A tyrosine, set in a short strand among acidic residues, is the landmark of the site considered here on a dTTP/UTP pyrophosphatase from the Bacteroidota/Chlorobiota group. The site extends from this strand and its flanking loops to a neighbouring helix, and the binder is a 63-residue miniprotein. All structures and outcomes are computed by structure prediction, and none is measured experimentally.

The target sequence is MLGNLDKYQIILASNSPRRKELMSGLGVDYVVRTLPDVDESYPADLAGAEIPEYISREKADAYRSIMQPGELLITADTIVWLDGKVLGKPEGREGAVEMLRSLSGKSHQVFTGVCLTTTEWQKSFTAASDVEFDVLSEEEIRYYVDKYQPMDKAGAYGVQEWIGYIGVKSISGSFYNIMGLPIQKLYGELKKL

The starting binder is QSPYAHLSKEELIRYTRYVLEKKRRRRAAAAGGGGAAPLVARKRSLLAQYSEEELEAMIRALQ

Modelled complex:
């Protein structure tokens, strides 16, 4: 599938194991290329899905500086949106515990921005999913954090992990968007190229 | 050693120029006084910690 992409060298600009897993599932050849220090600052007046879309474009612009003709770059950014606030990656173990306390017993949104970039053009899009958490005990939160080490994840959790089994009551939208890449929507965009 | 060791010399020059130009644009926007929203910091760039003069010197040294 996606034979229309044979003209491109596809580059995933992410070291996220989940994004790599999802991207590999499409069955296309790609390489990973990362820059260690891309600035992820964003204007304070952005809200919701605007934030990760902006960040995905800023990442793309940094990588564009070192791109060659024939390359197709994929950048992405994912946020957890709770009560009008961004929950990014927590700071340390206790940051992860506190973040999960704030999500416990509530619904939140997960927004991902994706940017497709070549030396000649750029296109971005967003995806949104809703996630409803049951009330999580202190014991459940600390067990998950200690065992799964979710400090590399927005919102301090991976929906595909144990916390999703025991703590997620309902989902609206793509499950894979919650994992960090809206792979179905990305596939649709890649088909159009 | 260097977090940029996987970049070619040409790639490092081009990326360093990108960081320099971004710093210049932000300085110019701050000077414009148009009521632009402040930035929310998320992740700091290693190269961005250097001054514009230091980045210029790095580019010269790589050439």
């Amino acid at each position: 599938m996606l034979g229309n992409l044979d003209k491109y060298q596809i580059i995933l600009a992410s070291n996220s194991p989940r994004r790599k897993e999802l991207m590999s599932g499409l069955g296309v050849d790609y390489v990973v290329r990362t820059l260690p220090d891309v600035d992820e600052s964003y204007p304070a007046d952005l809200a919701g899905a605007e934030i990760p879309e902006y960040i995905s474009r800023e990442k793309a612009d940094a990588y564009r500086s070192i791109m060659q003709p024939g390359e197709l770059l994929i950048t992405a950014d994912t946020i957890v949106w709770l009560d009008g606030k961004v929950l990014g990656k927590p700071e340390g173990r206790e940051g992860a515990v506190e973040m999960l306390r704030s999500l416990s017993g509530k619904s939140h949104q997960v927004f991902t921005g994706v940017c497709l970039t070549t030396t000649e053009w750029q296109k971005s899009f967003t995806a949104a999913s809703d996630v409803e958490f049951d009330v999580l005990s202190e014991e459940e939160i600390r067990y998950y954090v200690d065992k799964y080490q979710p400090m590399d994840k927005a919102g301090a959790y991976g929906v595909q992990e144990w916390i999703g089994y025991i703590g997620v009551k309902s989902i609206s939208g793509s499950f894979y968007n919650i994992m960090g890449l809206p792979i179905q929507k990305l596939y649709g965009e890649l088909k159009k190229l | 050693q260097s977090p940029y060791a996987h970049l070619s010399k040409e790639e490092l020059i081009r990326y360093t120029r990108y960081v320099l130009e971004k710093k210049r644009r932000r300085r110019a926007a701050a000077a414009g006084g148009g009521g632009a929203a402040p930035l929310v910091a998320r992740k700091r760039s290693l190269l961005a910690q250097y001054s514009e003069e230091e980045l210029e010197a790095m580019i010269r040294a790589l050439q």

In the starting model, the binder's first helix lies against target Asp61, Ala62, Ser65 and Ile66, its strand pairs with target Tyr42, and its N-terminal loop covers target Leu35 and Pro36. Each round makes substitutions in the binder and is compared with the parent sequence, the best design up to that point. Residues belong to the binder unless marked as the target's.

Round 1 combines p.His6Phe with p.Tyr18His and ranks about level with the parent sequence. Phe6 trades a hydrogen bond to the backbone of target Thr34 for nonpolar contact with target Leu35 and Pro36. The smaller His18 keeps target Asp61 and Ala62 but no longer reaches target Ser65. Neither substitution is retained.

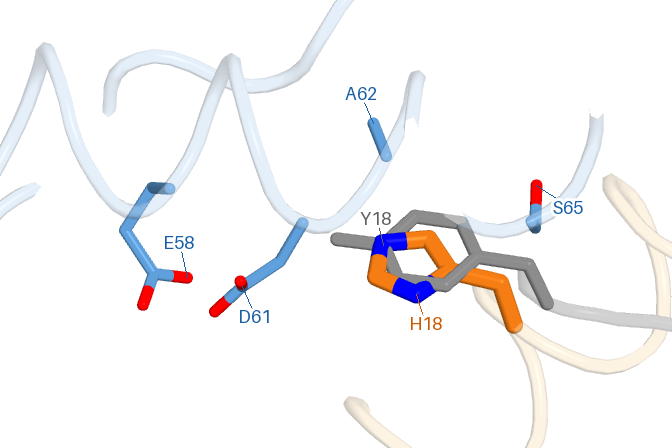
The p.Tyr18His substitution beside target Glu58, Asp61, Ala62 and Ser65, with the old side chain gray, the new one orange and target residues blue. In every panel, a dashed line is a polar contact in that particular model; a bond that most other predictions lack is treated as absent in the text.

In round 2, p.Tyr15Gly and p.Arg42Val underperform severely in silico. The complex cannot be modelled with confidence, so the new contacts are unknown. In the parent sequence, Tyr15 rests on target Leu35, while Arg42 forms salt bridges with target Glu40 and Asp77. Glycine has no side chain and valine no charge, so either loss could be responsible.

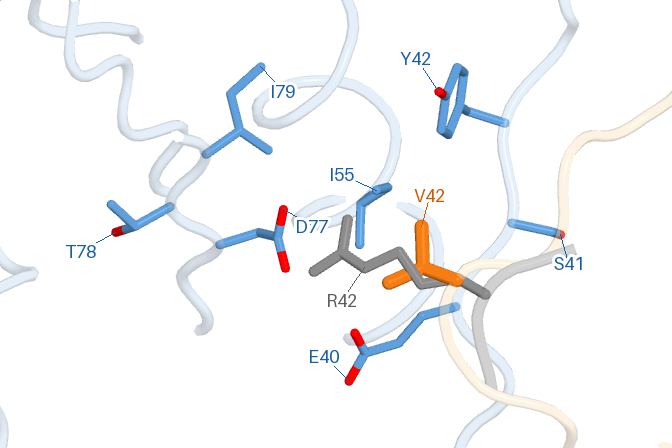
The p.Arg42Val substitution near target Glu40, Tyr42 and Asp77.

Round 3, with p.Tyr18Glu and p.Pro38Ile, ranks far worse. Glu18 only grazes target Asp61 and Ser65, plausibly because a carboxylate is a poor neighbour for aspartate. Ile38 preserves the backbone hydrogen bond with target Ala44 and adds side-chain contact there, but lacks the proline ring that may hold this loop in shape.

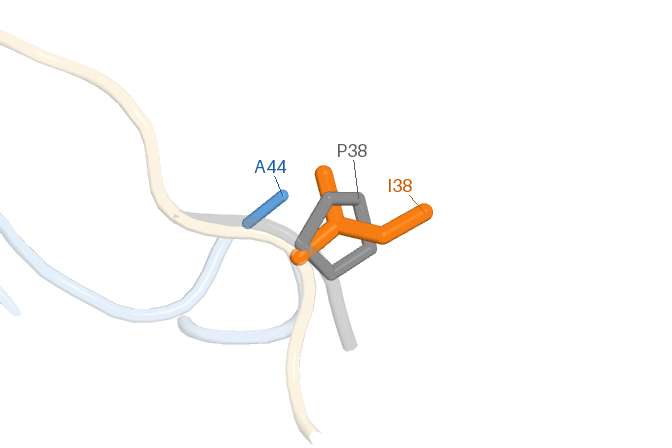
The p.Pro38Ile substitution beside target Ala44.

The substitutions of round 4, p.Glu11Gln and p.Leu46Pro, leave the ranking essentially unchanged and are not kept. Gln11 meets target Ile66 as glutamate did, suggesting that this contact needs no negative charge. Pro46, which has no amide hydrogen to donate, gives up a backbone hydrogen bond to target Asp37 and leans on target Pro36 instead.

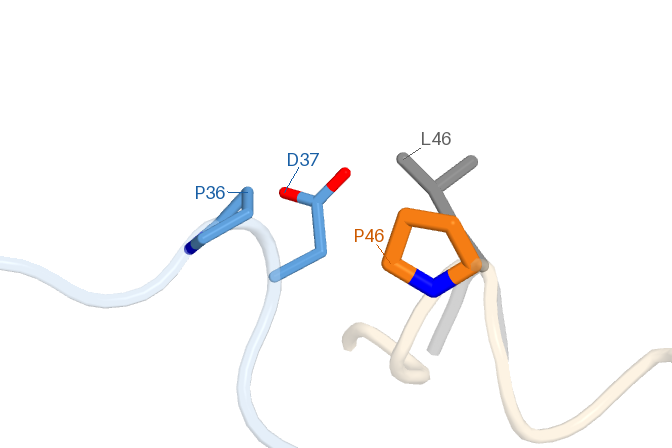
The p.Leu46Pro substitution beside target Pro36 and Asp37.

Round 5 introduces p.Arg14Asn and p.Ala41Val, which together outperform the parent sequence in silico. Asn14 maintains the hydrogen bond to the backbone of target Ser65 with a shorter, less flexible side chain, although it loses target Ile66. Val41, like alanine, hardly meets target Ser41. The contacts offer no clear explanation for the gain. This variant becomes the parent sequence.

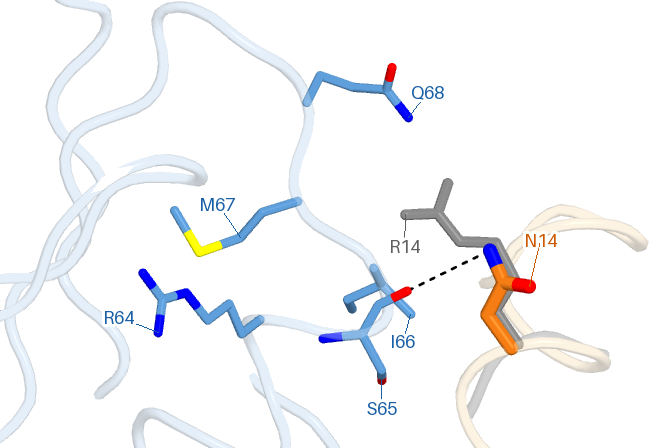
The p.Arg14Asn substitution near target Arg64, Ser65 and Ile66.

With p.Asn14Thr and p.Leu46Tyr, round 6 ranks lower. Thr14 still touches target Ser65 but makes no hydrogen bond to its backbone, perhaps because the hydroxyl has less reach than an amide. The bulkier Tyr46 retains little of leucine's contact with target Asp37.

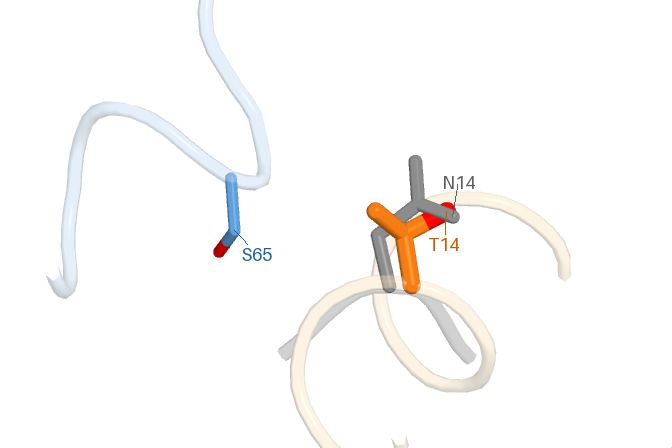
The p.Asn14Thr substitution beside target Ser65.

In round 7, p.Glu11Tyr and p.Pro38Ile are predicted to impair binding greatly. Tyr11 stays against target Ile66, and Ile38 again keeps the backbone bond to target Ala44. Farther away, Lys43 and Leu46 lose their packing against target Asp37. Ile38 has now accompanied large declines with different partners, which casts suspicion on it without isolating it.

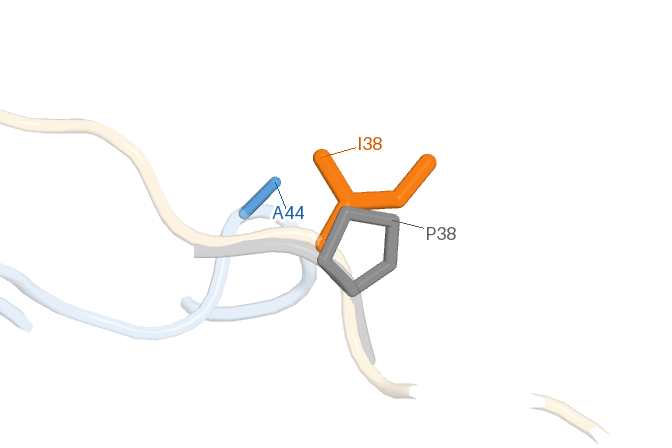
The p.Pro38Ile substitution with target Ala44 drawn.

Round 8 pairs p.Val40Ala with p.Arg42Met and underperforms in silico. Ala40 remains backbone-bonded to target Tyr42 but no longer reaches target Ala44. Met42 lies against target Tyr42 and Val86 and gains a backbone bond with target Glu40, yet cannot form arginine's salt bridges with target Glu40 and Asp77. The new contacts apparently fail to offset the combined losses.

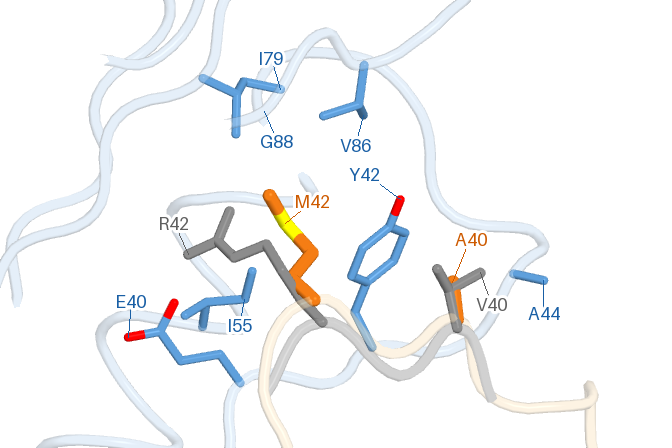
The p.Arg42Met and p.Val40Ala substitutions near target Glu40, Tyr42, Ala44 and Val86.

For p.Leu7Asp and p.Pro38Ala, in round 9, the ranking is worse. Leu7 covers target Leu35 in the parent sequence, whereas the charged Asp7 finds no lasting partner, and Pro3 also leaves target Pro36. Ala38 keeps the backbone bond to target Ala44, so any cost at that position may lie in added loop flexibility.

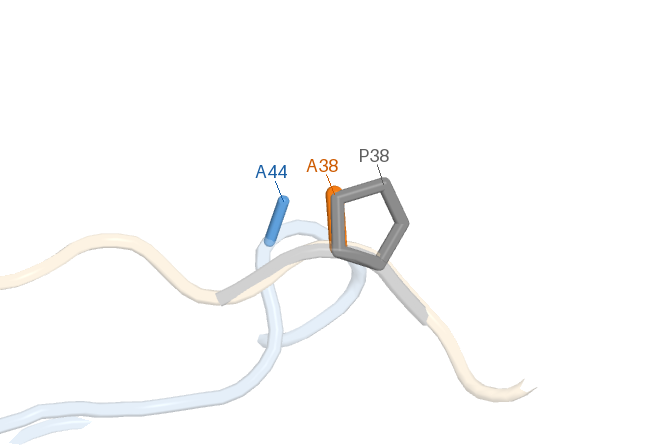
The p.Pro38Ala substitution beside target Ala44.

Round 10 brings together p.Tyr18His and p.Lys22Ser and is predicted to improve binding. His18 again holds target Asp61 and Ala62 without target Ser65, while Ser22 abandons lysine's salt bridge with target Glu58. The gains appear elsewhere: Pro38 settles against target Ala44, Arg42 forms a backbone bond with target Glu40, and Arg44 makes a salt bridge with target Asp39. Smaller helix side chains may let the strand seat more closely, though His18 brought no net gain alongside Phe6. Both substitutions enter the parent sequence.

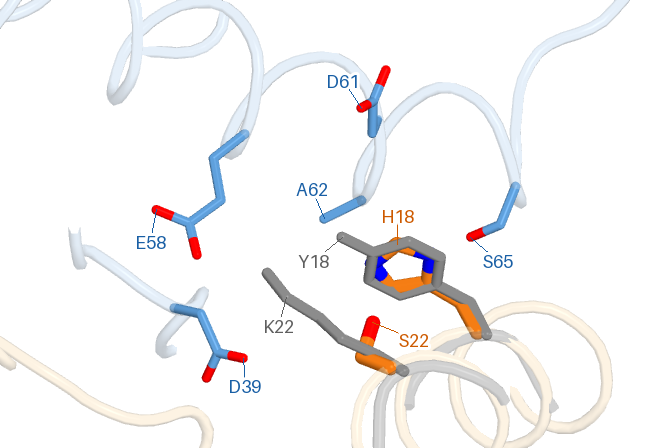
The p.Tyr18His and p.Lys22Ser substitutions near target Asp39, Glu58, Asp61 and Ala62.

Round 11 tests p.Lys43Arg with p.Arg44Glu, and the pair ranks lower. Arg43 adds salt bridges with target Asp37 and Glu40, but Glu44 loses the one with target Asp39 and places a negative charge beside an acidic loop, a likely penalty. The hydrogen bond that Tyr15 makes to the backbone of target Asp37 in the parent sequence also disappears.

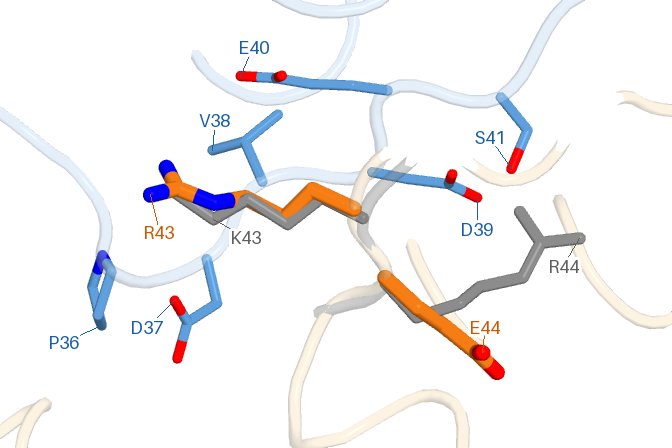
The p.Lys43Arg and p.Arg44Glu substitutions near target Asp37, Asp39 and Glu40.

In round 12, p.His18Leu and p.Ser45Leu rank much worse. Leu18 touches target Ala62 but not target Asp61, whose carboxylate probably suits a polar ring better. Leu45 replaces a backbone hydrogen bond to target Asp39 with hydrophobic bulk against target Asp37 and Asp39. Leu7 also leaves target Leu35, and Asn14 loses its bond to the backbone of target Ser65.

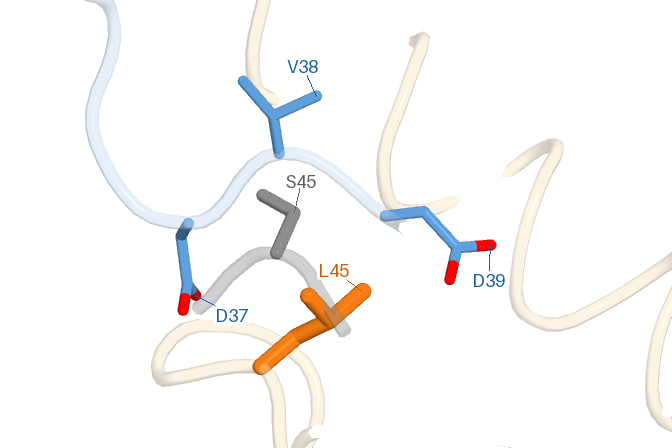
The p.Ser45Leu substitution beside target Asp37, Val38 and Asp39.

The round 13 variant, carrying p.Glu11Gln and p.Lys43Thr, underperforms in silico. Gln11 gains a hydrogen bond to the backbone of target Ile66. Thr43 keeps lysine's contacts with target Asp37 and Glu40 but not its complementary charge, and the hydrogen bonds from Tyr15 and Ser45 to the acidic loop are lost. Since Gln11 appeared tolerable in round 4, Thr43 is the likelier cause.

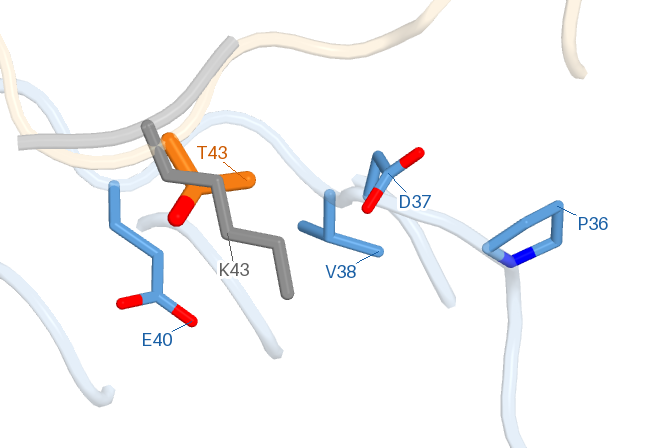
The p.Lys43Thr substitution near target Asp37 and Glu40.

Round 14 applies p.Leu39Val and p.Arg42Tyr and ranks far lower. No reliable arrangement of the complex emerges. Valine shortens a side chain that had covered target Tyr42 and Pro43, and tyrosine cannot reproduce arginine's salt bridges with target Glu40 and Asp77. As in rounds 2 and 8, removal of Arg42 accompanies a decline.

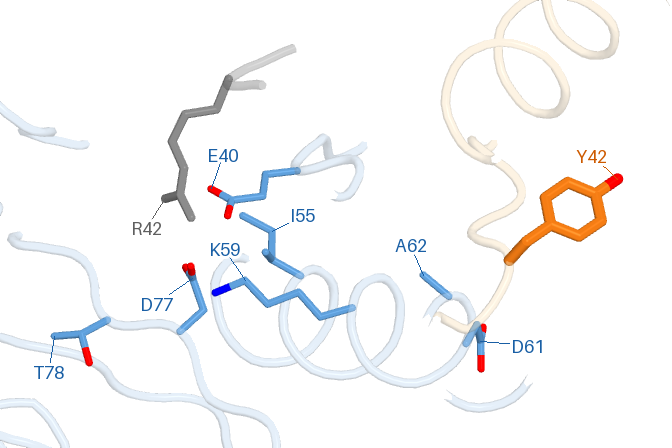
The p.Arg42Tyr substitution, overlaid on the parent sequence's pose, near target Glu40, Lys59 and Asp77.

In round 15, p.Glu11Lys and p.Asn14Thr are predicted to impair binding sharply. Lys11 maintains contact with target Ile66 despite the reversed charge, while Thr14 once more lacks the hydrogen bond to the backbone of target Ser65. The salt bridge between Arg44 and target Asp39 is also lost. These local changes explain the size of the decline only partly.

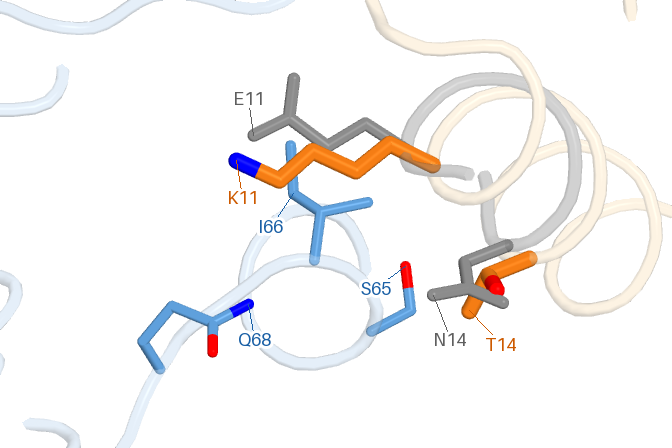
The p.Glu11Lys and p.Asn14Thr substitutions near target Ser65, Ile66 and Gln68.

Round 16, comprising p.Tyr15Pro and p.Ala37Gly, underperforms by a wide margin in silico. Pro15 replaces neither tyrosine's contact with target Leu35 nor its hydrogen bond to the backbone of target Asp37, and may distort the helix. Gly37 loses touch with target Asp45. Leu7 and Glu11 also part from target Leu35 and Ile66, respectively.

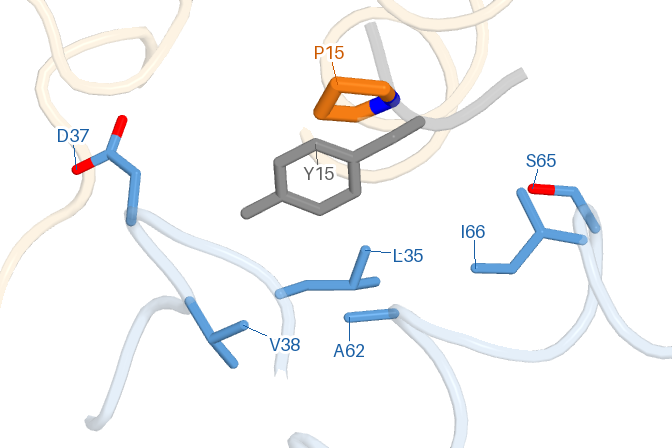
The p.Tyr15Pro substitution near target Leu35, Asp37 and Ala62.

With p.Leu7Pro and p.Leu39Gln, round 17 ranks substantially worse. Pro7 only brushes target Leu35, and Pro3 and Tyr4 come away from target Pro36. Gln39 stays against target Tyr42 and Pro43 and adds a hydrogen bond to target Ser41, so the disturbed N-terminal loop is the more visible liability.

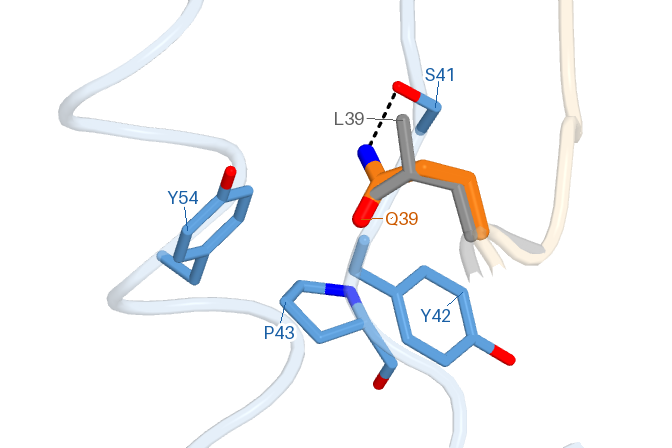
The p.Leu39Gln substitution beside target Ser41, Tyr42 and Pro43.

Round 18 combines p.Tyr15Asp with p.Leu46Ala and ranks far below the parent sequence. Asp15, short and charged, scarcely reaches target Leu35 and lacks tyrosine's bond to the backbone of target Asp37. Ala46 exchanges side-chain contact with target Asp37 for a backbone hydrogen bond. Tyr4 and Leu7 lose target Pro36 and Leu35, suggesting that Tyr15 supports the surrounding nonpolar cluster.

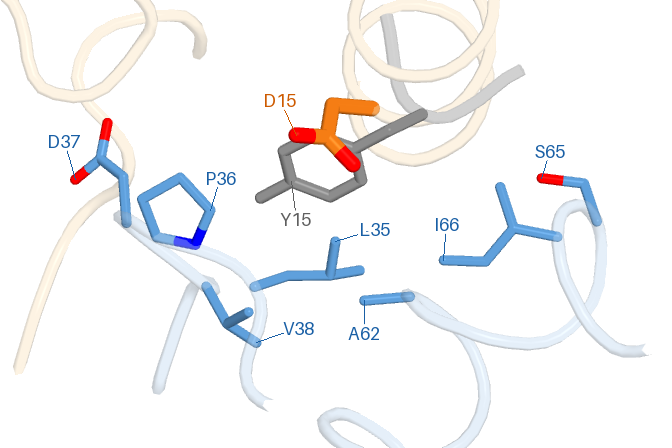
The p.Tyr15Asp substitution near target Leu35, Pro36, Asp37 and Ala62.

The best design overall is that of round 10, carrying p.Arg14Asn, p.Tyr18His, p.Lys22Ser and p.Ala41Val. It ranks far higher than the starting binder, and its interface is predicted with confidence.

Its sequence is QSPYAHLSKEELINYTRHVLESKRRRRAAAAGGGGAAPLVVRKRSLLAQYSEEELEAMIRALQ

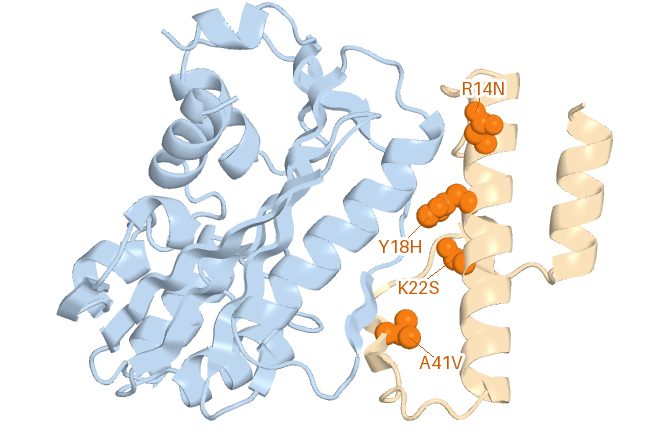
The final complex, with the target pale blue, the binder pale orange and side chains that differ from the start shown as orange spheres.

Because substitutions come in pairs, preferences at single positions remain inferences. The predictions favor a binder strand that pairs with the backbone of target Glu40 and Tyr42, with Leu39 and Val40 covering the target tyrosine and Pro38 beside target Ala44. They favor positive side chains along the acidic stretch: Arg42 for target Glu40 and Asp77, Lys43 near target Asp37, and Arg26 and Arg44 for target Asp39. At target Leu35, they favor the nonpolar Leu7 together with Tyr15, whose hydroxyl can also reach the backbone of target Asp37. Against the target helix, the preferred combination is a hydrogen-bonding Asn14, a polar ring at position 18 and a small Ser22. The predictions disfavor acidic residues at positions 7, 15, 18 and 44, proline at 7 or 15, threonine at 14 or 43, hydrophobic bulk at 45, and every tested replacement of Tyr15, Pro38 or Arg42.